# Side-chain recognition between a minibinder and a MEKHLA domain

The target is a MEKHLA domain-containing protein from Rhodobacterales.

Target sequence: MQVPGPENSYQAAHAELLLTSFLNVTGRTLLNRADAEALYHAPFPVLSHNTAADPVLTYGNLAAQALWEMGWEQLTAMPSRLTAEPAHREQREAMFAQMRAKGFIEDYAGVRTSASGRRFEIRGAVIWPLLGPDGVKLGEAASFREYGFF

Starting minibinder: MKLELFNPYGGPFLIIEDDVEVSEISDEELKEHVEEAAKEFVNEVYGVPLEEVEVELVDFEREEHEVYAMFDFEYDGLEYSIFLRGVDDNQ

Predicted complex (target, then binder):
Amino acid sequence: MQVPGPENSYQAAHAELLLTSFLNVTGRTLLNRADAEALYHAPFPVLSHNTAADPVLTYGNLAAQALWEMGWEQLTAMPSRLTAEPAHREQREAMFAQMRAKGFIEDYAGVRTSASGRRFEIRGAVIWPLLGPDGVKLGEAASFREYGFF
Amino acid sequence: MKLELFNPYGGPFLIIEDDVEVSEISDEELKEHVEEAAKEFVNEVYGVPLEEVEVELVDFEREEHEVYAMFDFEYDGLEYSIFLRGVDDNQ
């Protein structure tokens, strides 16, 4: 997938998948103006990955690229397994309970590492499934408004 | 049934199709199916030989046409979880 820009309507099809899945799954709106350009320029990170056997990131808005210190091409070539340290057991159990009860996870906290090796903790993250028109899961997405460096 | 397996904190994802439905089998048989799927996930994603994979069933909840399971495993000194959701094909 090419970098979002005017020439591809900021990857409108994928942005619509992100936004409509968020609304349908959580009952909330991610942005006041729910369009692809607004999503790409949103002041908080939004990321997604696909469902391949070794999934890769499929999207990262400008805020995510800045935080990870990676351009679009680098970020969307990264295996999702390399994006996170494992959560503590108690948090994993709480995440399972949320997924079972409501189909998405919120208030997630986890450690990430940028391209320069800078560790940071994301907080209050929401993790939701990306669902196609026939209900097929196409990936997962995450968004968060808080983070801190160590 | 379709079995969706993933690390819930931004990690890997896998879909496995199984010929049986949740509604057609006992809890005991369903646990065998979901455990085998969890081992396949570790094999495919982390490259651990299938005969060496060890997973621990931590939670298991079944409904008429859905199953939820949580497995733990260890890889390279770190603890990981697999969330599994199984749904019948004609749900």

Nothing here rests on measurement: every structure and every effect on binding is a computed prediction.

## The binder's sheet and the target helix around Phe96

Against the target, F83V makes for a far worse predicted binder than the starting design. Phe83, on the binder's fifth strand, lies against the target's Met95, Phe96 and Met99, whereas the valine mutant cannot be placed reliably on the target. Valine is probably too short to cover this nonpolar patch, and the start remains the working design.

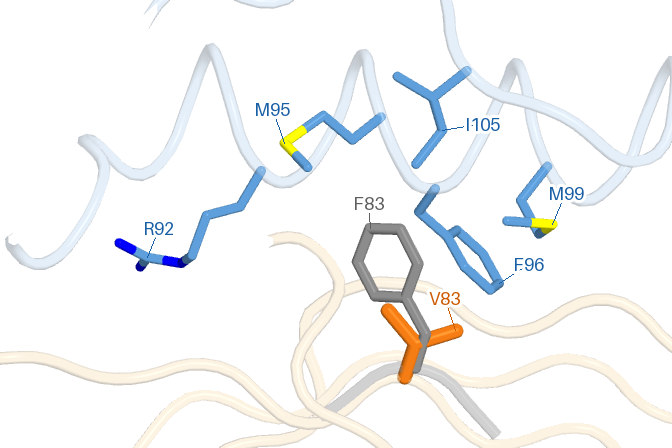
F83V, with the old side chain in gray, the new one in orange, and target residues including Met95, Phe96 and Met99 in blue. In every panel, a dashed line is a polar contact in that particular model; the description keeps to bonds found in a majority of the models.

Together, E61I and Y68W are predicted to make the binder much tighter than the working design. On the third strand, Ile61 gives up the glutamate's salt bridge to target Arg100 but still rests against that residue. On the fourth, Trp68 keeps the tyrosine's contacts with target Phe96 and Arg100 and also reaches Met99. A broader nonpolar surface plausibly outweighs the lost charge pair, though this mutant cannot divide the credit. Both swaps enter the working design.

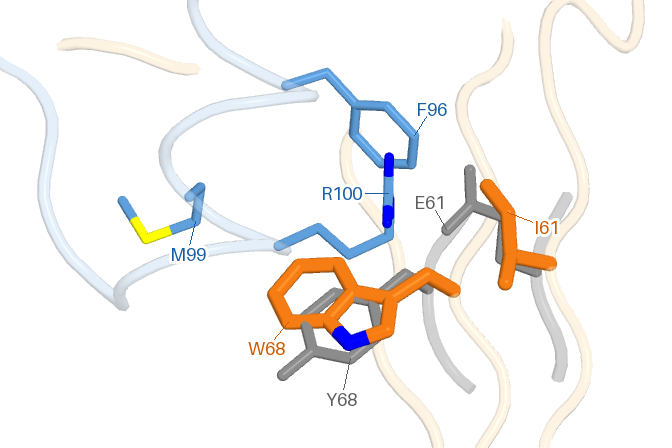
Y68W and E61I beside target Phe96, Met99 and Arg100.

The mutant carrying E79Q and F83N is expected to bind far worse. Gln79, on the binder's fifth strand, lacks the charge for a salt bridge to target Arg92, while Asn83 keeps target Phe96 but loses Met95. Either loss could matter, and neither swap is kept.

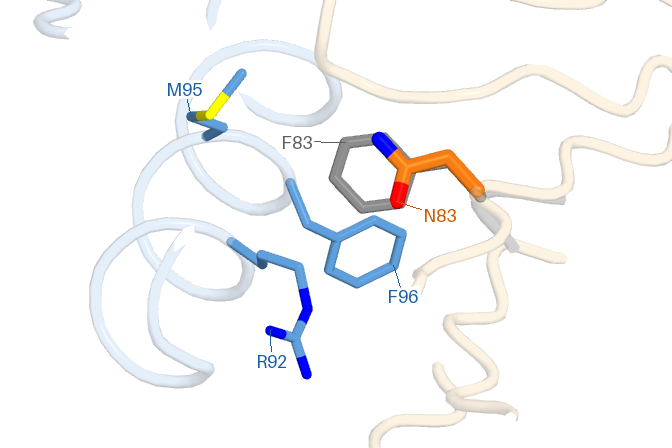
F83N with target Arg92, Met95 and Phe96.

Combining A69M with S81Q makes for a far worse binder in the model. Binder position 69 only grazes target Phe96 with either side chain. Binder Ser81 hydrogen-bonds to target Arg92, whereas glutamine touches it without that bond, and a salt bridge from binder Glu56 to target Arg89 also disappears. These polar losses may explain the result, and the pair is dropped.

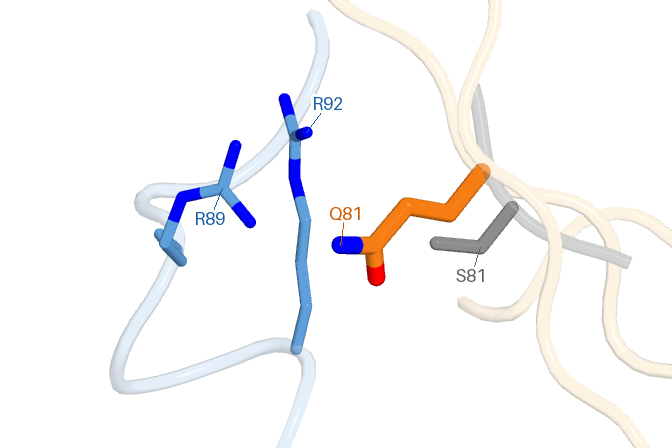
S81Q near target Arg89 and Arg92.

## The glycine-rich loop and the neighboring sheet

P12G is computed to make the binder tighter than the working design. This loop position only skims target Ala53 and Pro55, before and after. The gains lie elsewhere: binder Phe13 forms a backbone-to-backbone hydrogen bond with target Ala53, and binder Glu4 a salt bridge with target Lys137. Removing the proline ring may free the chain to settle against the target. Gly12 is carried forward.

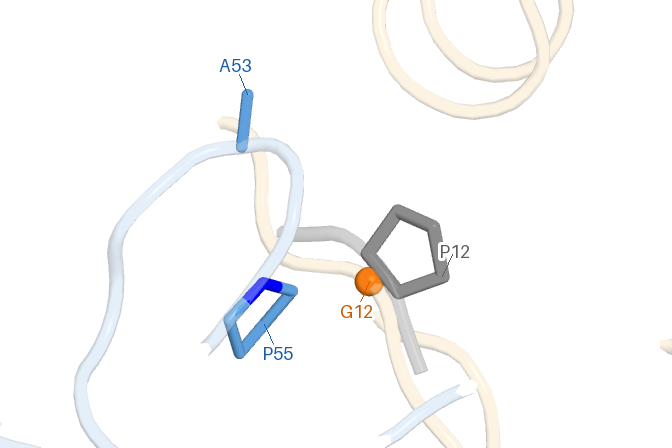
P12G next to target Ala53 and Pro55.

The mutant with W68F and M70F binds far worse, by prediction. On the fourth strand, Phe68 no longer reaches target Met99, while Phe70 meets target Arg92, Glu93 and Phe96 as methionine does. Binder Glu79 and Ser81 also lose their packing against target Arg92, so a rigid ring at 70 may disturb its neighbors, but the swaps are not separated here. The working design is unchanged.

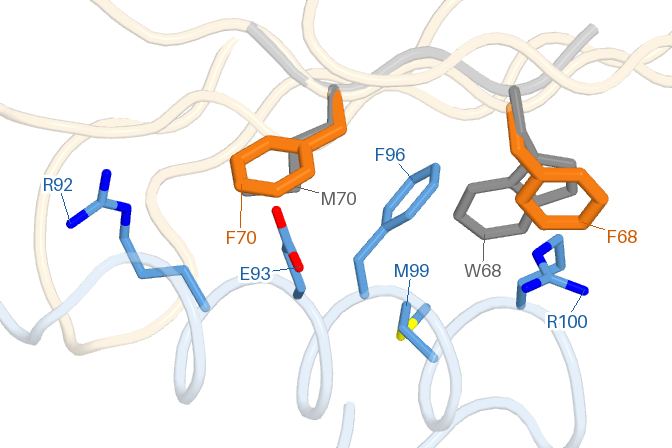
M70F and W68F facing target Arg92, Glu93, Phe96, Met99 and Arg100.

G10M leaves predicted binding about unchanged. Binder Gly10 hardly meets the target, whereas methionine lies along target Arg81, Ala84, Glu85 and Pro86 and bonds backbone to backbone with Arg81. Meanwhile binder Pro8 shifts from target Met95 to Ile105. The added contact brings no evident benefit, perhaps because ordering a long, flexible side chain has its own cost, and glycine stays.

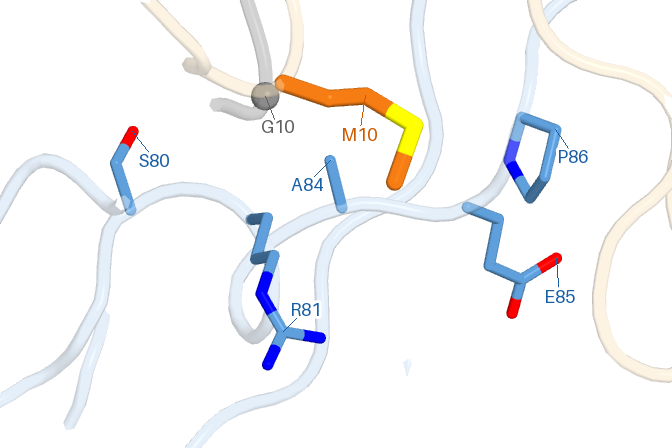
G10M among target Ser80, Arg81, Ala84, Glu85 and Pro86.

Y9E and G11A together are expected to make the binder tighter. In the working design, loop residue Tyr9 only brushes the target. Glu9 fits against target Pro86, Ala87 and Tyr108, hydrogen-bonding to the Ala87 backbone and to Tyr108, a natural role for a carboxylate as an acceptor. Binder Ala11 adds a methyl group and rests on target Arg81, which glycine scarcely reaches. Both swaps are adopted, their separate shares unresolved by this mutant.

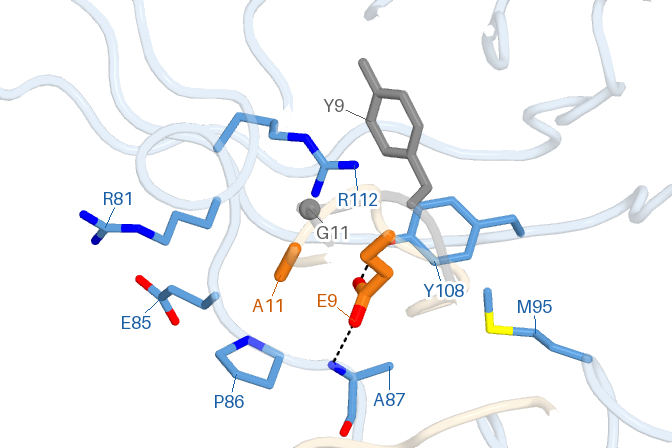
Y9E and G11A with target Arg81, Pro86, Ala87 and Tyr108.

The mutant combining G12P and I61E is predicted to bind far worse. Binder Pro12 now touches target Arg81, while binder Ala11 loses that contact. Glu61 stays against target Arg100, without a salt bridge, and gives up isoleucine's contact with Phe96. A stiffer loop and poorer nonpolar cover could both contribute, so Gly12 and Ile61 remain.

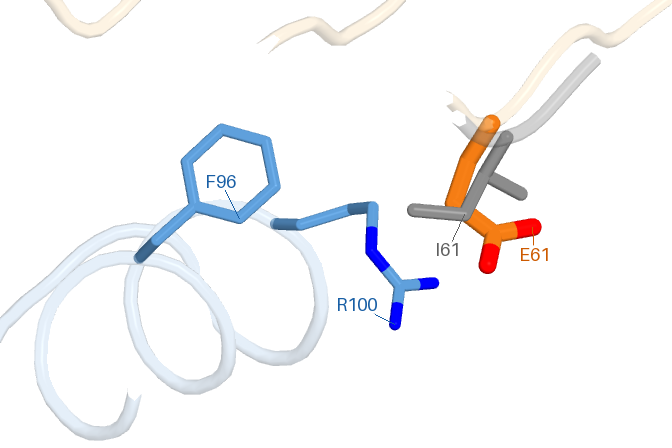
I61E beside target Phe96 and Arg100.

A69I makes for an essentially unchanged binder in the model. Like alanine, isoleucine at this fourth-strand position has only glancing contact with target Phe96, and it is not retained. Such tolerance hints that S81Q is the costlier partner of A69M, although methionine need not behave like isoleucine.

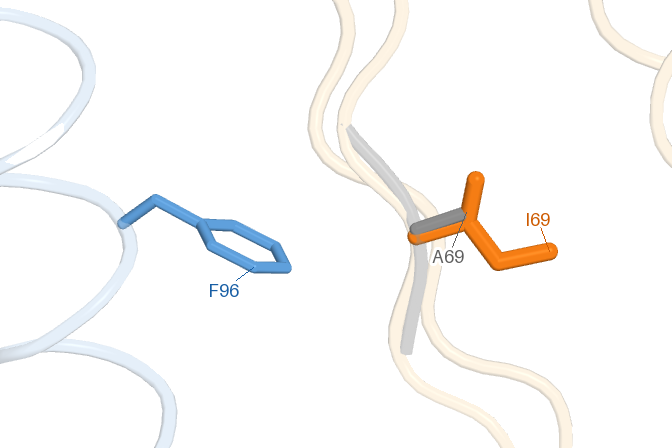
A69I near target Phe96.

G10N is computed to make the binder looser than the working design. The backbone of binder Gly10 now hydrogen-bonds to target Ser80, and asparagine trades this for a bond to the Arg81 backbone. Methionine makes that same bond without penalty in an earlier working design, so the contacts do not fully explain the decline. Glycine is kept.

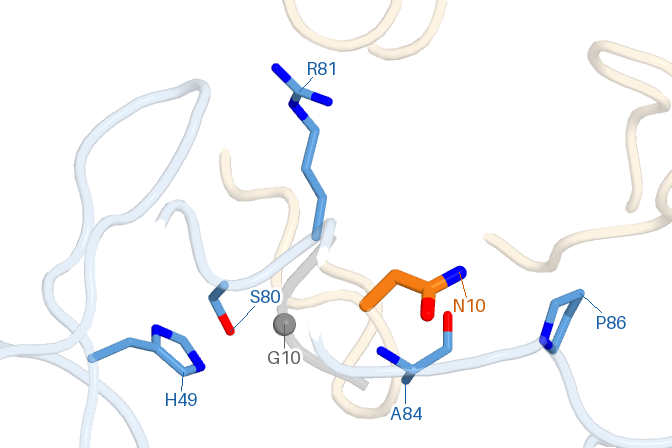
G10N with target His49, Ser80, Arg81, Ala84 and Pro86.

The F13T mutant binds far worse, according to the prediction. On the binder's second strand, threonine preserves the contact with target Thr51 and the backbone bond to Ala53, but loses the ring's contact with Lys137. An aromatic face can shelter the hydrocarbon stem of a lysine, which threonine is probably too small to do. Phe13 stays in the working design.

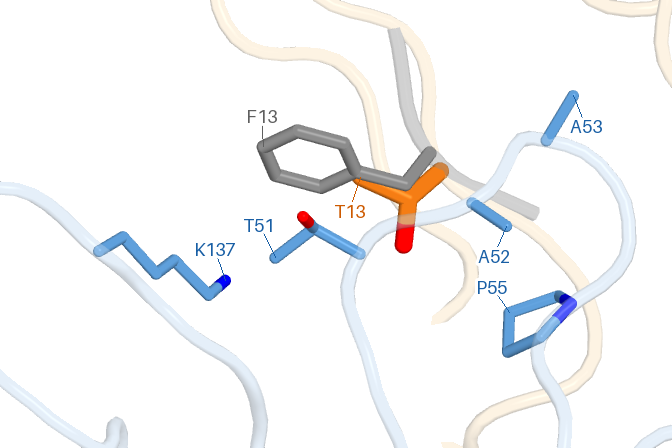
F13T among target Thr51, Ala53, Pro55 and Lys137.

Against the target, A11V makes for a far worse predicted binder. Valine touches target Arg81 just as alanine does, but nearby binder Glu9 loses its packing against target Ala87 and its hydrogen bond to Tyr108. The branched side chain seems to push the loop out of position, and the swap is discarded.

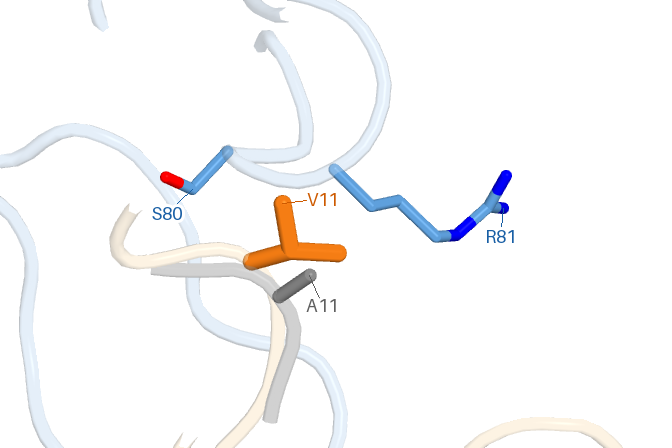
A11V next to target Ser80 and Arg81.

E9D with I61E is expected to make the binder much looser. Asp9 has glutamate's charge but is a methylene shorter, and it loses the hydrogen bonds to target Ala87 and Tyr108. Binder Glu61 again lacks contact with target Phe96, and a new salt bridge from binder Asp59 to target Arg100 does not rescue the pair. Either swap may be responsible, and neither is kept.

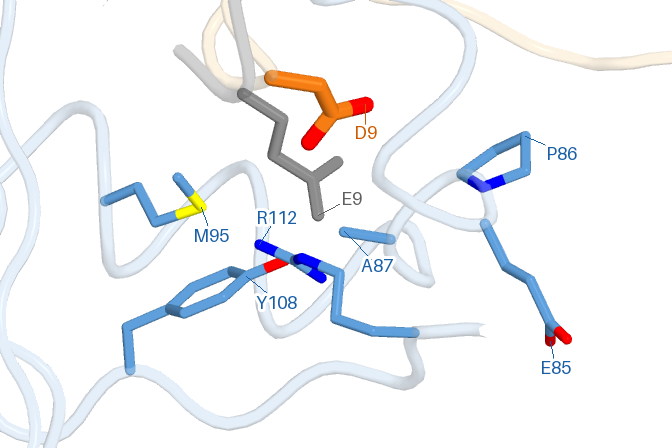
E9D with target Pro86, Ala87, Tyr108 and Arg112.

## The Phe96 patch and the target's flanking loops

The mutant with A11G and I61V binds about equally in the model. Binder Gly11 largely lets go of target Arg81, and binder Val61 keeps target Arg100 but not Phe96. Unless the swaps offset each other, those contacts are dispensable. Any penalty for glutamate at 61 would then owe more to its charge than to the missing Phe96 contact. The working design retains Ala11 and Ile61.

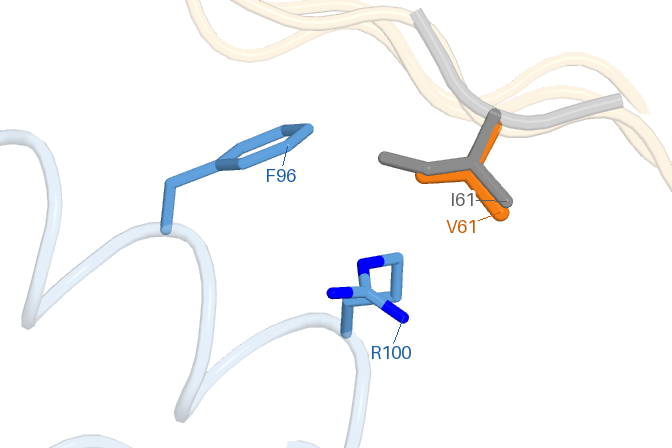
I61V facing target Phe96 and Arg100.

On its own, W68F makes for a far worse predicted binder. The smaller ring holds target Phe96 and Arg100 but falls short of Met99, as the original tyrosine does, and binder Glu9 loses its hydrogen bond to target Tyr108. This single swap isolates the value of Trp68, whose larger ring probably helps seat the whole binder. Tryptophan stays.

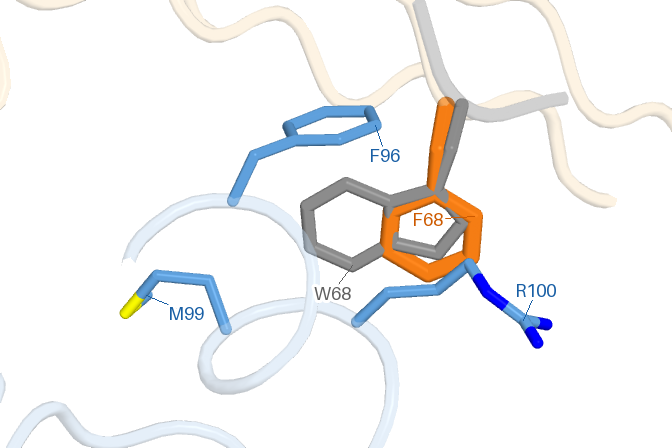
W68F beside target Phe96, Met99 and Arg100.

V45W is predicted to make the binder looser than the working design. Val45, on the binder's first helix, touches target Ala53, and tryptophan extends the contact to Asp54 and Pro55. The contacts alone do not account for the loss, though a bulky ring may sit poorly against this partly polar loop. Valine is retained.

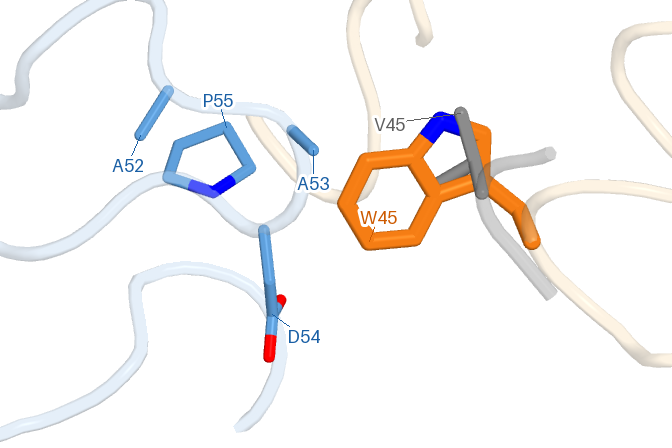
V45W along target Ala52, Ala53, Asp54 and Pro55.

The mutant carrying E9R and F83N is computed to bind far worse. Binder Arg9 hydrogen-bonds to the backbone of target Glu85 and touches Pro86, Met95 and Tyr108, but forfeits glutamate's bonds to Ala87 and Tyr108. Binder Asn83 loses target Met95 and Met99, leaving a small polar group on a nonpolar patch. The damage cannot be assigned to either swap alone, and both are rejected.

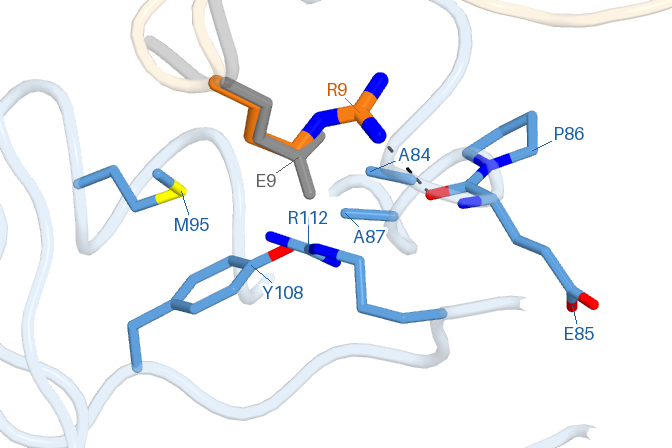
E9R with target Glu85, Pro86, Ala87, Met95 and Tyr108.

## The interface as a whole

The best design overall carries Y9E, G11A, P12G, E61I and Y68W. It is predicted to bind far better than the start, with a confidently modelled interface.

Final sequence: MKLELFNPEGAGFLIIEDDVEVSEISDEELKEHVEEAAKEFVNEVYGVPLEEVEVELVDFIREEHEVWAMFDFEYDGLEYSIFLRGVDDNQ

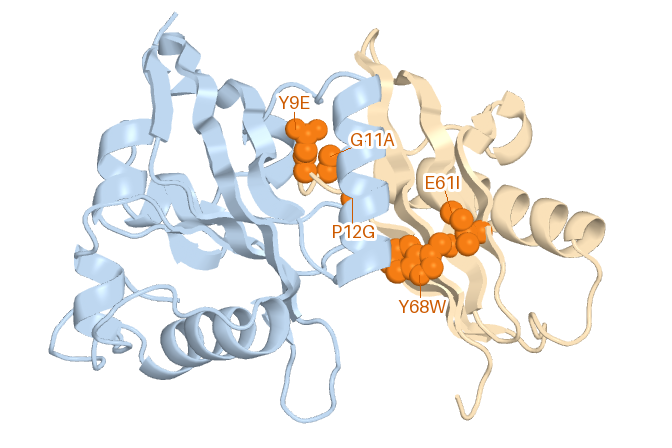
The whole final complex, with the target in pale blue, the binder in pale orange and the side chains that differ from the start as orange spheres.

The predictions favor large aromatic side chains over the target helix bearing Met95, Phe96 and Met99: tryptophan at binder position 68 and phenylalanine at 83. Beside them, binder position 61 appears to suit isoleucine or valine, and at another part of the interface binder Phe13 supplies a ring against target Lys137. Polar partners also seem useful, though the evidence comes from paired swaps: binder Glu79 and Ser81 for target Arg92, and binder Glu9 for target Ala87 and Tyr108.

In the binder's loop, the predictions favor glycine at 12, alanine or possibly glycine at 11, and glycine at 10, where methionine brings no gain. They disfavor shrinking the aromatic anchors, proline at 12, valine at 11, asparagine at 10 and tryptophan at 45. Extra contact at the rim does not by itself improve predicted binding.